Engineer: The starting design is an 89-residue minibinder against a phage protein from Hyphomicrobiales, possibly a single domain of it.

Target: MIEVQRVGEGDPLDFEVVVREGESETRHRVTMSDVKSKQLTAGKHTPERCLEAAFRFLLDREPKESILARFDMSVISRYFPEFEQELPRYLSRL

Starting design: NAELAAGLREAIAELRRMAEAARDFPDFQEKLRLQERLAEKLLRRVEAGQYEAANARGESPETALAKYRERVERHRPVLYQYQYYYYNQ

Structure prediction before any mutation:
Amino acid sequence: MIEVQRVGEGDPLDFEVVVREGESETRHRVTMSDVKSKQLTAGKHTPERCLEAAFRFLLDREPKESILARFDMSVISRYFPEFEQELPRYLSRL
Amino acid sequence: NAELAAGLREAIAELRRMAEAARDFPDFQEKLRLQERLAEKLLRRVEAGQYEAANARGESPETALAKYRERVERHRPVLYQYQYYYYNQ
């Protein structure tokens, strides 16, 4: 289960993401520029939906404990070069 | 489960080497240290004979080890990219 909550205003956008699996959870602080959000979603989804899709992408590939506790959205492509190509599939499943 | 423990020790050693090599890239080093700590946690349970208790999802030892080996291989080219970019400026 993935919960996304915006925790600040301004640019970059600032979020807390909670990932729960069974009795364990991890918390992540994620930033994302407005421009990057619109680029990633083609302007068709909220930043919160974008983050949910991104975390579903990550969780298909690594455990929640391996996700950095604090990062900017742009960092994902460093570890997973296919991220921007794959993200639309995850957005379509929301 | 001697094979799982030996494979985990190998993966942990490689993650440590990569994390030491990533000391100039602190967010990437943190990523590698997270993977190392997860593998160490599993290794301690395996050495204590507690793999079945740690295996709530029913993964075979072979599948668990394969996932750690794949993570090492995923991060090796990322380390190379950081090193190449940083040291060739």
């Amino acid at each position: 289960m993935i919960e996304v909550q915006r925790v600040g205003e301004g640019d970059p956008l600032d979020f807390e993401v909670v990932v729960r699996e069974g009795e364990s959870e991890t918390r992540h602080r994620v930033t994302m520029s407005d421009v990057k959000s619109k680029q990633l979603t083609a302007g068709k989804h909220t930043p919160e939906r974008c983050l949910e899709a991104a975390f579903r992408f990550l969780l298909d590939r690594e455990p929640k404990e391996s996700i950095l506790a604090r990062f900017d959205m742009s960092v994902i492509s460093r570890y997973f070069p296919e991220f921007e190509q794959e993200l639309p599939r995850y957005l379509s499943r929301l | 489960n001697a094979e799982l423990a030996a494979g985990l020790r190998e993966a942990i050693a490689e993650l440590r080497r990569m994390a030491e090599a990533a000391r100039d890239f602190p967010d990437f080093q943190e990523k590698l240290r997270l993977q190392e700590r997860l593998a160490e946690k599993l290794l301690r349970r395996v050495e204590a004979g507690q793999y079945e208790a740690a295996n709530a999802r029913g993964e075979s030892p072979e599948t668990a080890l394969a996932k750690y080996r794949e993570r090492v291989e995923r991060h090796r080219p990322v380390l190379y990219q950081y090193q190449y970019y940083y040291y060739n400026q």

How does the binder sit?

Analyst: Its second helix lies against the target's E62, E65, S66, L68 and Y79. Its third helix meets the target's P63, R78, Y79, F80 and E82, and R57, in a binder loop, forms a salt bridge with target E21. All structures and changes in binding here come from computation, not measurement.

Engineer: What happens with E30D/L34F/Q35S in the second helix?

Analyst: Binder E30 and L34 rest against target L68, while L34 also touches target S66 and Q35 hydrogen-bonds to it. Predicted affinity falls sharply. The mutant has no reliable placement on the target, and no single mutation can be blamed.

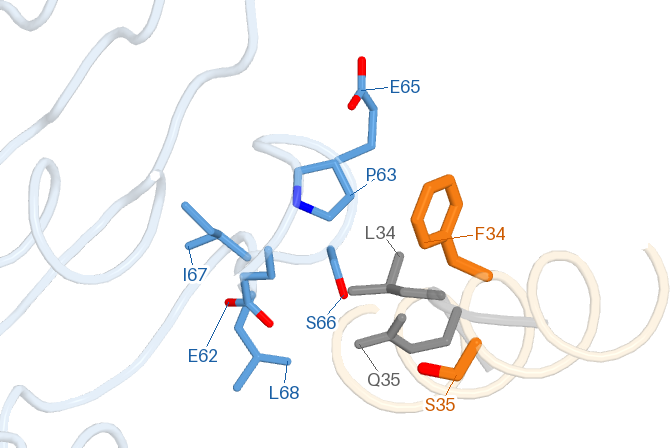
L34F and Q35S near target S66 and L68, with old side chains gray, new ones orange and target residues blue. The close-ups each come from a single predicted structure, whose polar contacts are dashed; the discussion ignores those that don't recur across predictions.

Engineer: And R74V, in the third helix?

Analyst: Binder R74 lies against target F80 and forms a salt bridge with target E82. Valine is predicted to impair binding. The binder's position becomes uncertain, plausibly because a short, neutral side chain cannot pair with that glutamate.

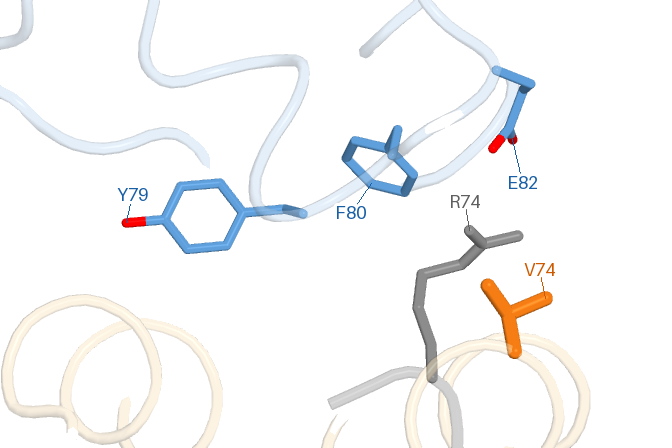
R74V beside target Y79, F80 and E82.

Engineer: What about Y85E, farther along that helix?

Analyst: Binder Y85 has no consistent contact with the target. With glutamate, predicted affinity increases, making this the best design so far. E85 forms a salt bridge with target R78, the likely source of the gain, while binder Y82 gives up its hydrogen bond to that arginine. Binder R71 also shifts from target P63 to E62 and the backbone of R61.

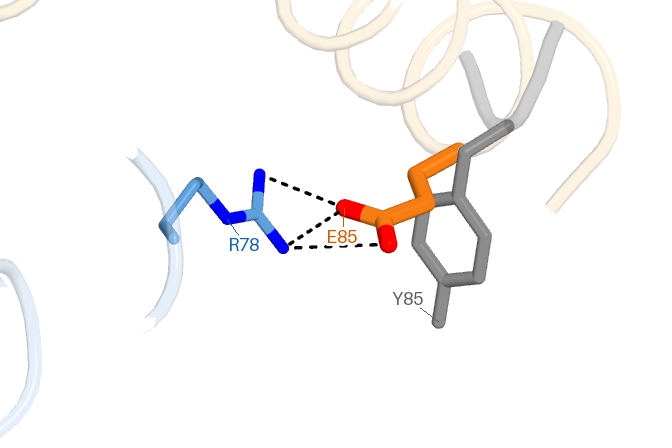
Y85E with target R78.

Engineer: With Y85E carried forward, what does K31F do?

Analyst: Binder K31, in the second helix, forms a salt bridge with target E62, hydrogen-bonds to the backbone of target S66 and lies against target L68 and Y79. The modelled interface deteriorates severely, and no dependable bound arrangement emerges. Phenylalanine cannot replace the lysine's polar bonds, which probably explains the loss.

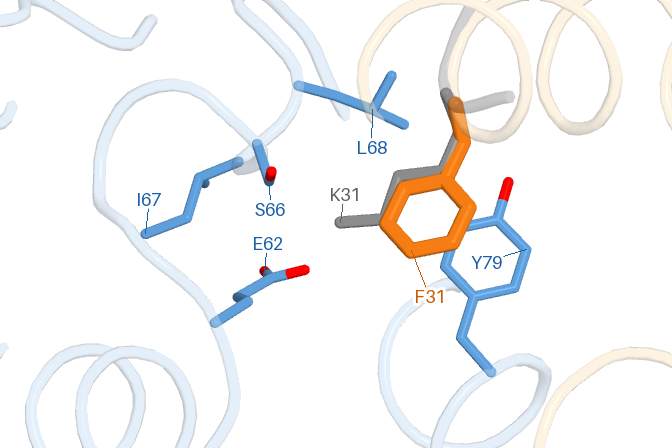
K31F among target E62, S66, L68 and Y79.

Engineer: How does E30A fare?

Analyst: Binder E30 touches only target L68. Predicted affinity decreases greatly with alanine, and the binder has no clear placement. The glutamate's modest contact hardly explains so large an effect.

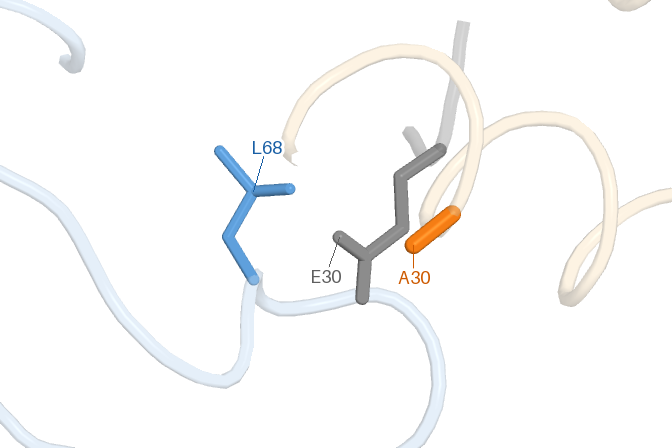
E30A next to target L68.

Engineer: What about R74K?

Analyst: The binder's arginine reaches target F80 and E82. With lysine, predicted affinity falls. K74 makes no lasting target contact, binder R57 loses its salt bridge to target E21, and binder R71 lets go of target R61 and E62. Charge alone seems insufficient, so arginine's reach and flat guanidinium group may matter.

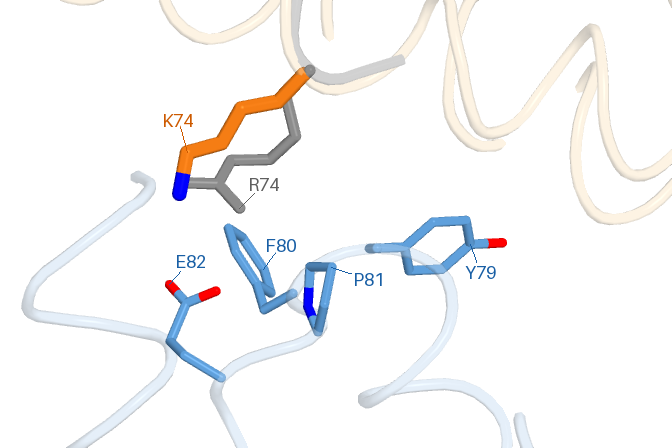
R74K near target F80 and E82.

Engineer: What comes of L8A/K31F/Q50N?

Analyst: Binder L8, in the first helix, and Q50, in a loop, have no regular target partners, whereas K31 bonds to target E62 and S66. The combination is predicted to impair binding severely, and gives no trustworthy complex. K31F alone does the same, so this says little about the other mutations.

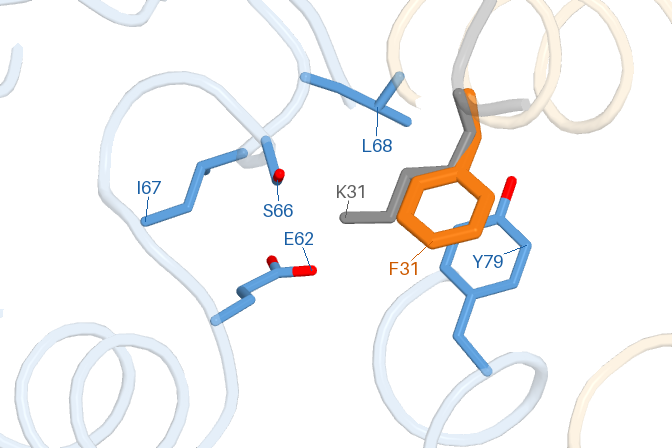
K31F with target E62, S66, L68 and Y79.

Engineer: What does an aromatic ring do, in R74F?

Analyst: Binder R74 combines packing against target F80 with the salt bridge to target E82. Predicted affinity falls steeply. The ring lies against target Y79, F80 and P81, but that packing apparently cannot compensate for the missing charge pair.

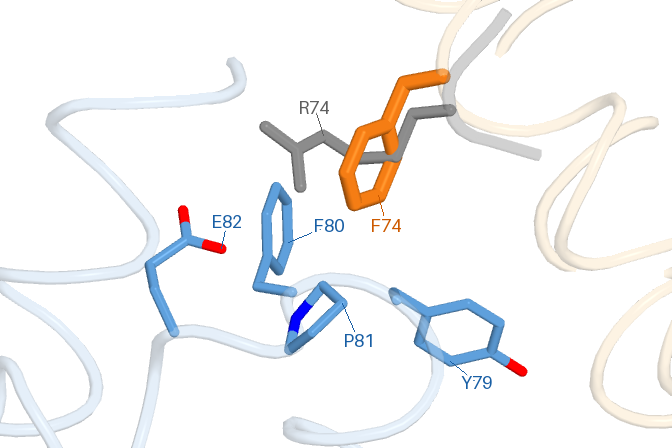
R74F beside target Y79, F80, P81 and E82.

Engineer: And K31Y?

Analyst: This binder lysine contacts target E62, S66, L68 and Y79. Predicted affinity is essentially unchanged, and lysine stays. Y31 hydrogen-bonds to target E62 and still meets target L68 and Y79. Binder D27 gains a salt bridge to target R78, while binder V78 loses its contacts. Tyrosine differs from phenylalanine only by a hydroxyl, suggesting that a polar link to target E62 matters.

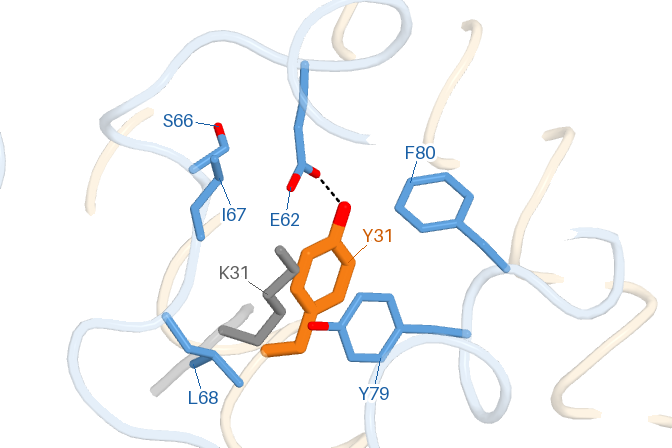
K31Y among target E62, S66, L68 and Y79.

Engineer: How about E30N?

Analyst: It replaces the binder glutamate resting on target L68. The modelled interface deteriorates badly, leaving the binder's placement uncertain. Asparagine is shorter, neutral and less suited to helices, but alanine suits helices and also loses, so length or charge seems the likelier cause.

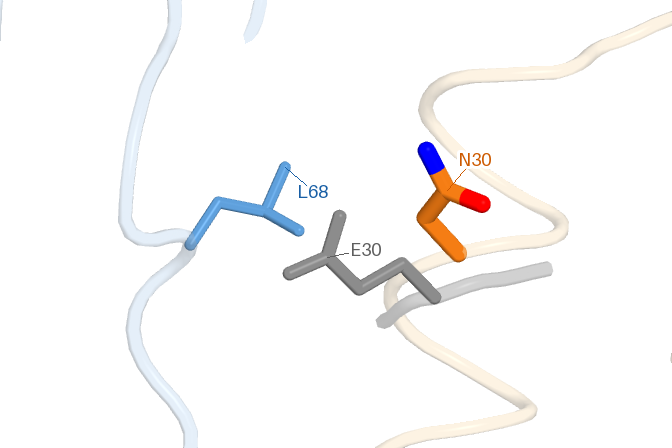
E30N near target L68.

Engineer: What does L38S do, farther along the second helix?

Analyst: Binder L38 leans on target E65 and S66. Predicted affinity decreases. Serine only grazes target P63 and S66, probably because it is too small to cover the surface that leucine covers.

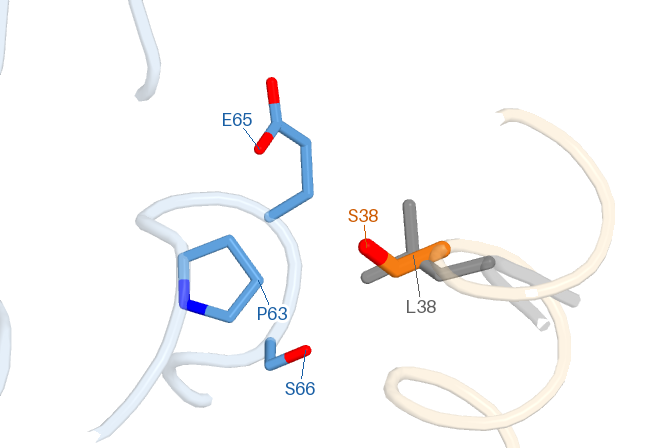
L38S with target P63, E65 and S66.

Engineer: And Y68L, in the binder's third helix?

Analyst: That tyrosine has no persistent target contact. The modelled interface improves, and this becomes the best design so far. The leucine has no steady target partner either, but binder L38 and R71 now meet target P63, and binder R57 hydrogen-bonds to the backbone of target E62, while R71 loses its bond to target R61. The effect looks indirect, perhaps through how the binder's helices settle.

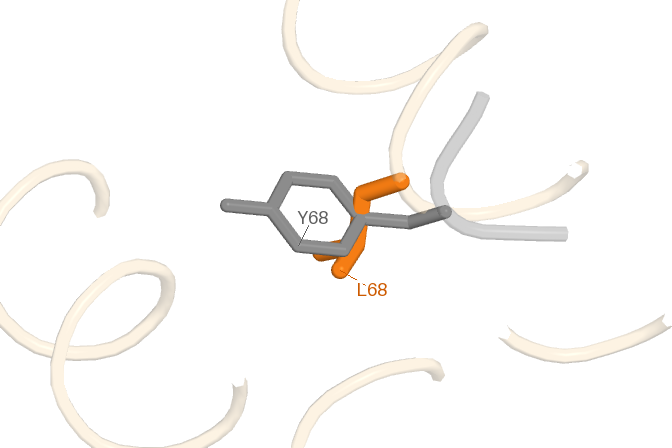
Binder mutation Y68L, with no target residue near enough to draw.

Engineer: Keeping Y68L, what happens with E30I?

Analyst: Binder E30 still sits against target L68. Isoleucine is predicted to impair binding greatly. It preserves that contact, but binder L38 leaves target P63 and binder R57 loses its bond to the backbone of target E62. Simply touching the target's leucine seems not to be the glutamate's main contribution.

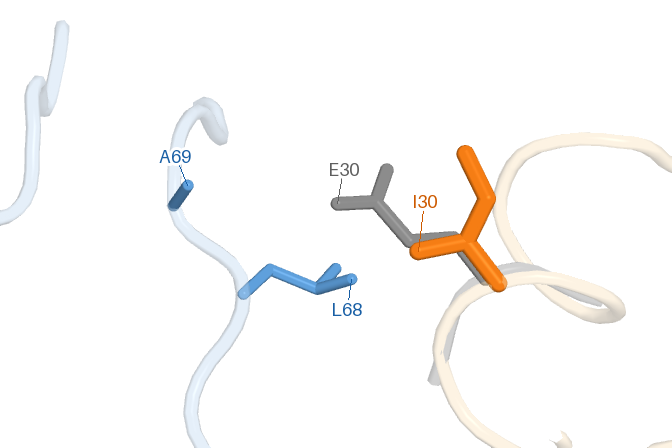
E30I beside target L68 and A69.

Engineer: What about L34A/Q35N/A64V?

Analyst: Binder L34 contacts target S66 and L68, Q35 now only brushes S66, and A64, in the third helix, has no stable target partner. Predicted affinity rises, so all three are kept. A34 still meets target S66, N35 skims target P63 and S66, and V64 remains unengaged. Binder Y82 gains packing and a hydrogen bond with target Y79, while binder E30 and K31 leave target L68. Smaller side chains may let the second helix reseat, but no mutation can be credited individually.

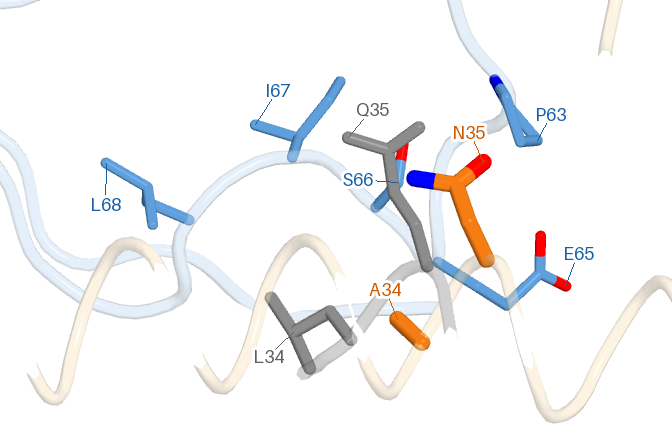
L34A and Q35N near target P63, S66 and L68.

Engineer: What does reversing a charge with E85R do?

Analyst: Binder E85 pairs with target R78. Predicted affinity decreases. R85 finds no lasting partner, and binder R74 sits near the similarly charged target R61. This supports the inference that an acid opposite target R78 helps.

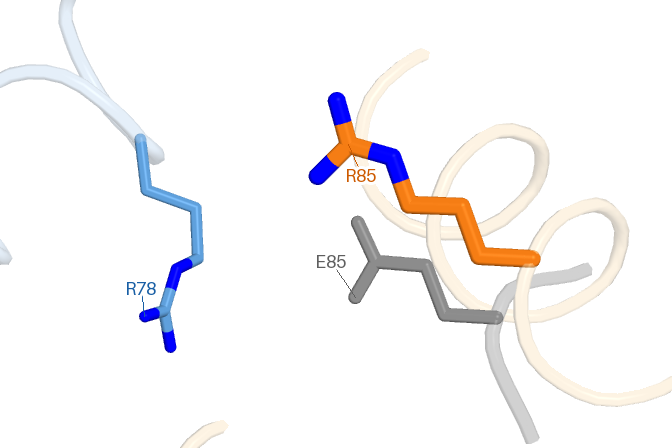
E85R with target R78.

Engineer: And K31W/N35Q/E85Y?

Analyst: Binder K31 engages target E62, S66 and Y79, N35 lightly touches target P63 and S66, and E85 pairs with target R78. The modelled interface deteriorates sharply. W31 keeps only a hydrogen bond to target E62, Q35 bonds to target S66, and Y85 has no consistent contact. Binder V78 and Y82 also leave target Y79. The lost salt bridge at binder position 85 and the lost packing at 31 probably contribute, though the effects cannot be separated.

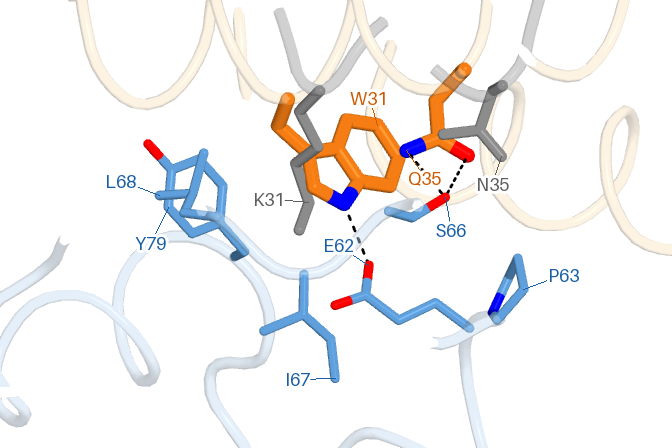
K31W and N35Q among target E62, S66, L68 and Y79.

Engineer: What does removing a hydroxyl with Y82F do?

Analyst: Binder Y82, in the third helix, lies against target R78 and Y79 and hydrogen-bonds to the latter. The mutation is predicted to improve binding and is carried forward. F82 retains the packing, binder K31 regains target L68 and adds a bond from its backbone to target S66, and binder R71 again bonds to the backbone of target R61. The ring seems to matter more than the hydroxyl.

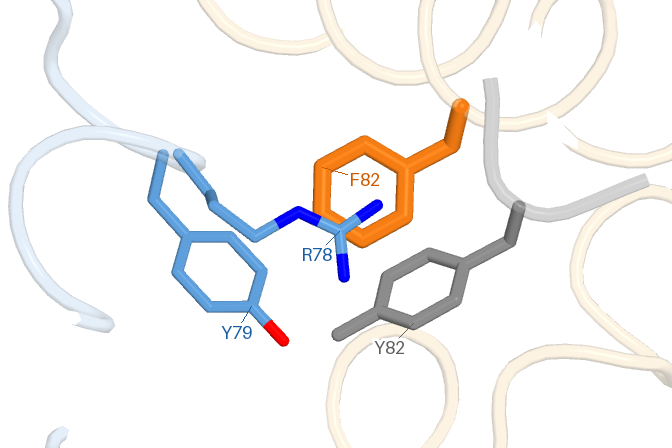
Y82F beside target R78 and Y79.

Engineer: How does A2P fare?

Analyst: Binder A2, at the start of the first helix, has no regular target contact. Predicted affinity stays about level, and alanine remains. Proline adds no contact, and is probably tolerated because a helix's first turn accommodates it readily.

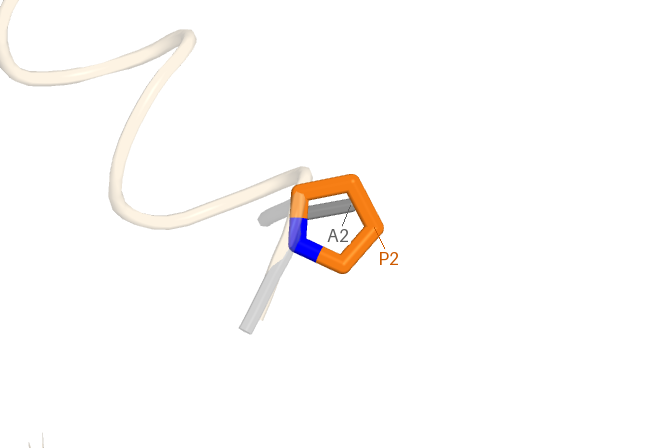
A2P, with no target residue close enough to show.

Engineer: Which design is best overall?

Analyst: The one carrying L34A/Q35N/A64V/Y68L/Y82F/Y85E. Its predicted affinity is far above the starting design's, and its interface is modelled with confidence.

Final design: NAELAAGLREAIAELRRMAEAARDFPDFQEKLRANERLAEKLLRRVEAGQYEAANARGESPETVLAKLRERVERHRPVLYQFQYEYYNQ

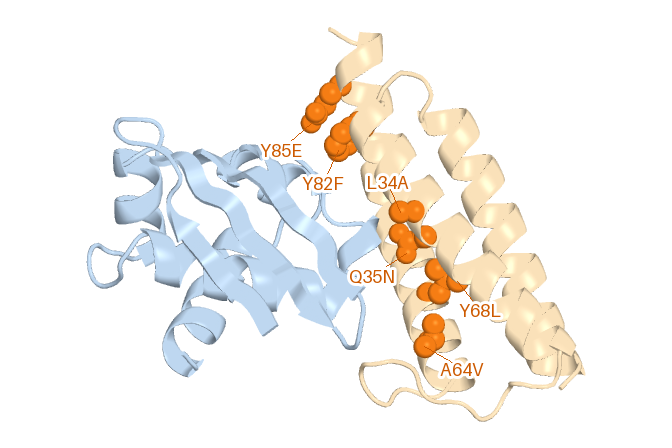
The whole final complex, with the target pale blue, the binder pale orange and side chains that differ from the start as orange spheres.

Engineer: So what does this target want from a binder?

Analyst: The predictions favor well-placed charge pairs: binder K31 with target E62, R74 with target E82, and E85 with target R78. Binder R57 also pairs with target E21, though it is never varied. Position 31 appears to need both packing and a polar tip, from lysine or tyrosine, while position 74 prefers arginine to lysine, valine or phenylalanine.

Around these, the predictions favor the binder's leucine at 38 against target P63 and E65, phenylalanine at 82 against target R78 and Y79, and leucine at 68, which seems to act indirectly. Smaller residues at 34 and 35 are supported only together with V64. Glutamate at 30 is strongly preferred, for reasons the contacts leave unexplained. The changes to avoid, by these predictions, are replacing binder E30 or R74, or putting phenylalanine at 31, serine at 38 or arginine opposite target R78.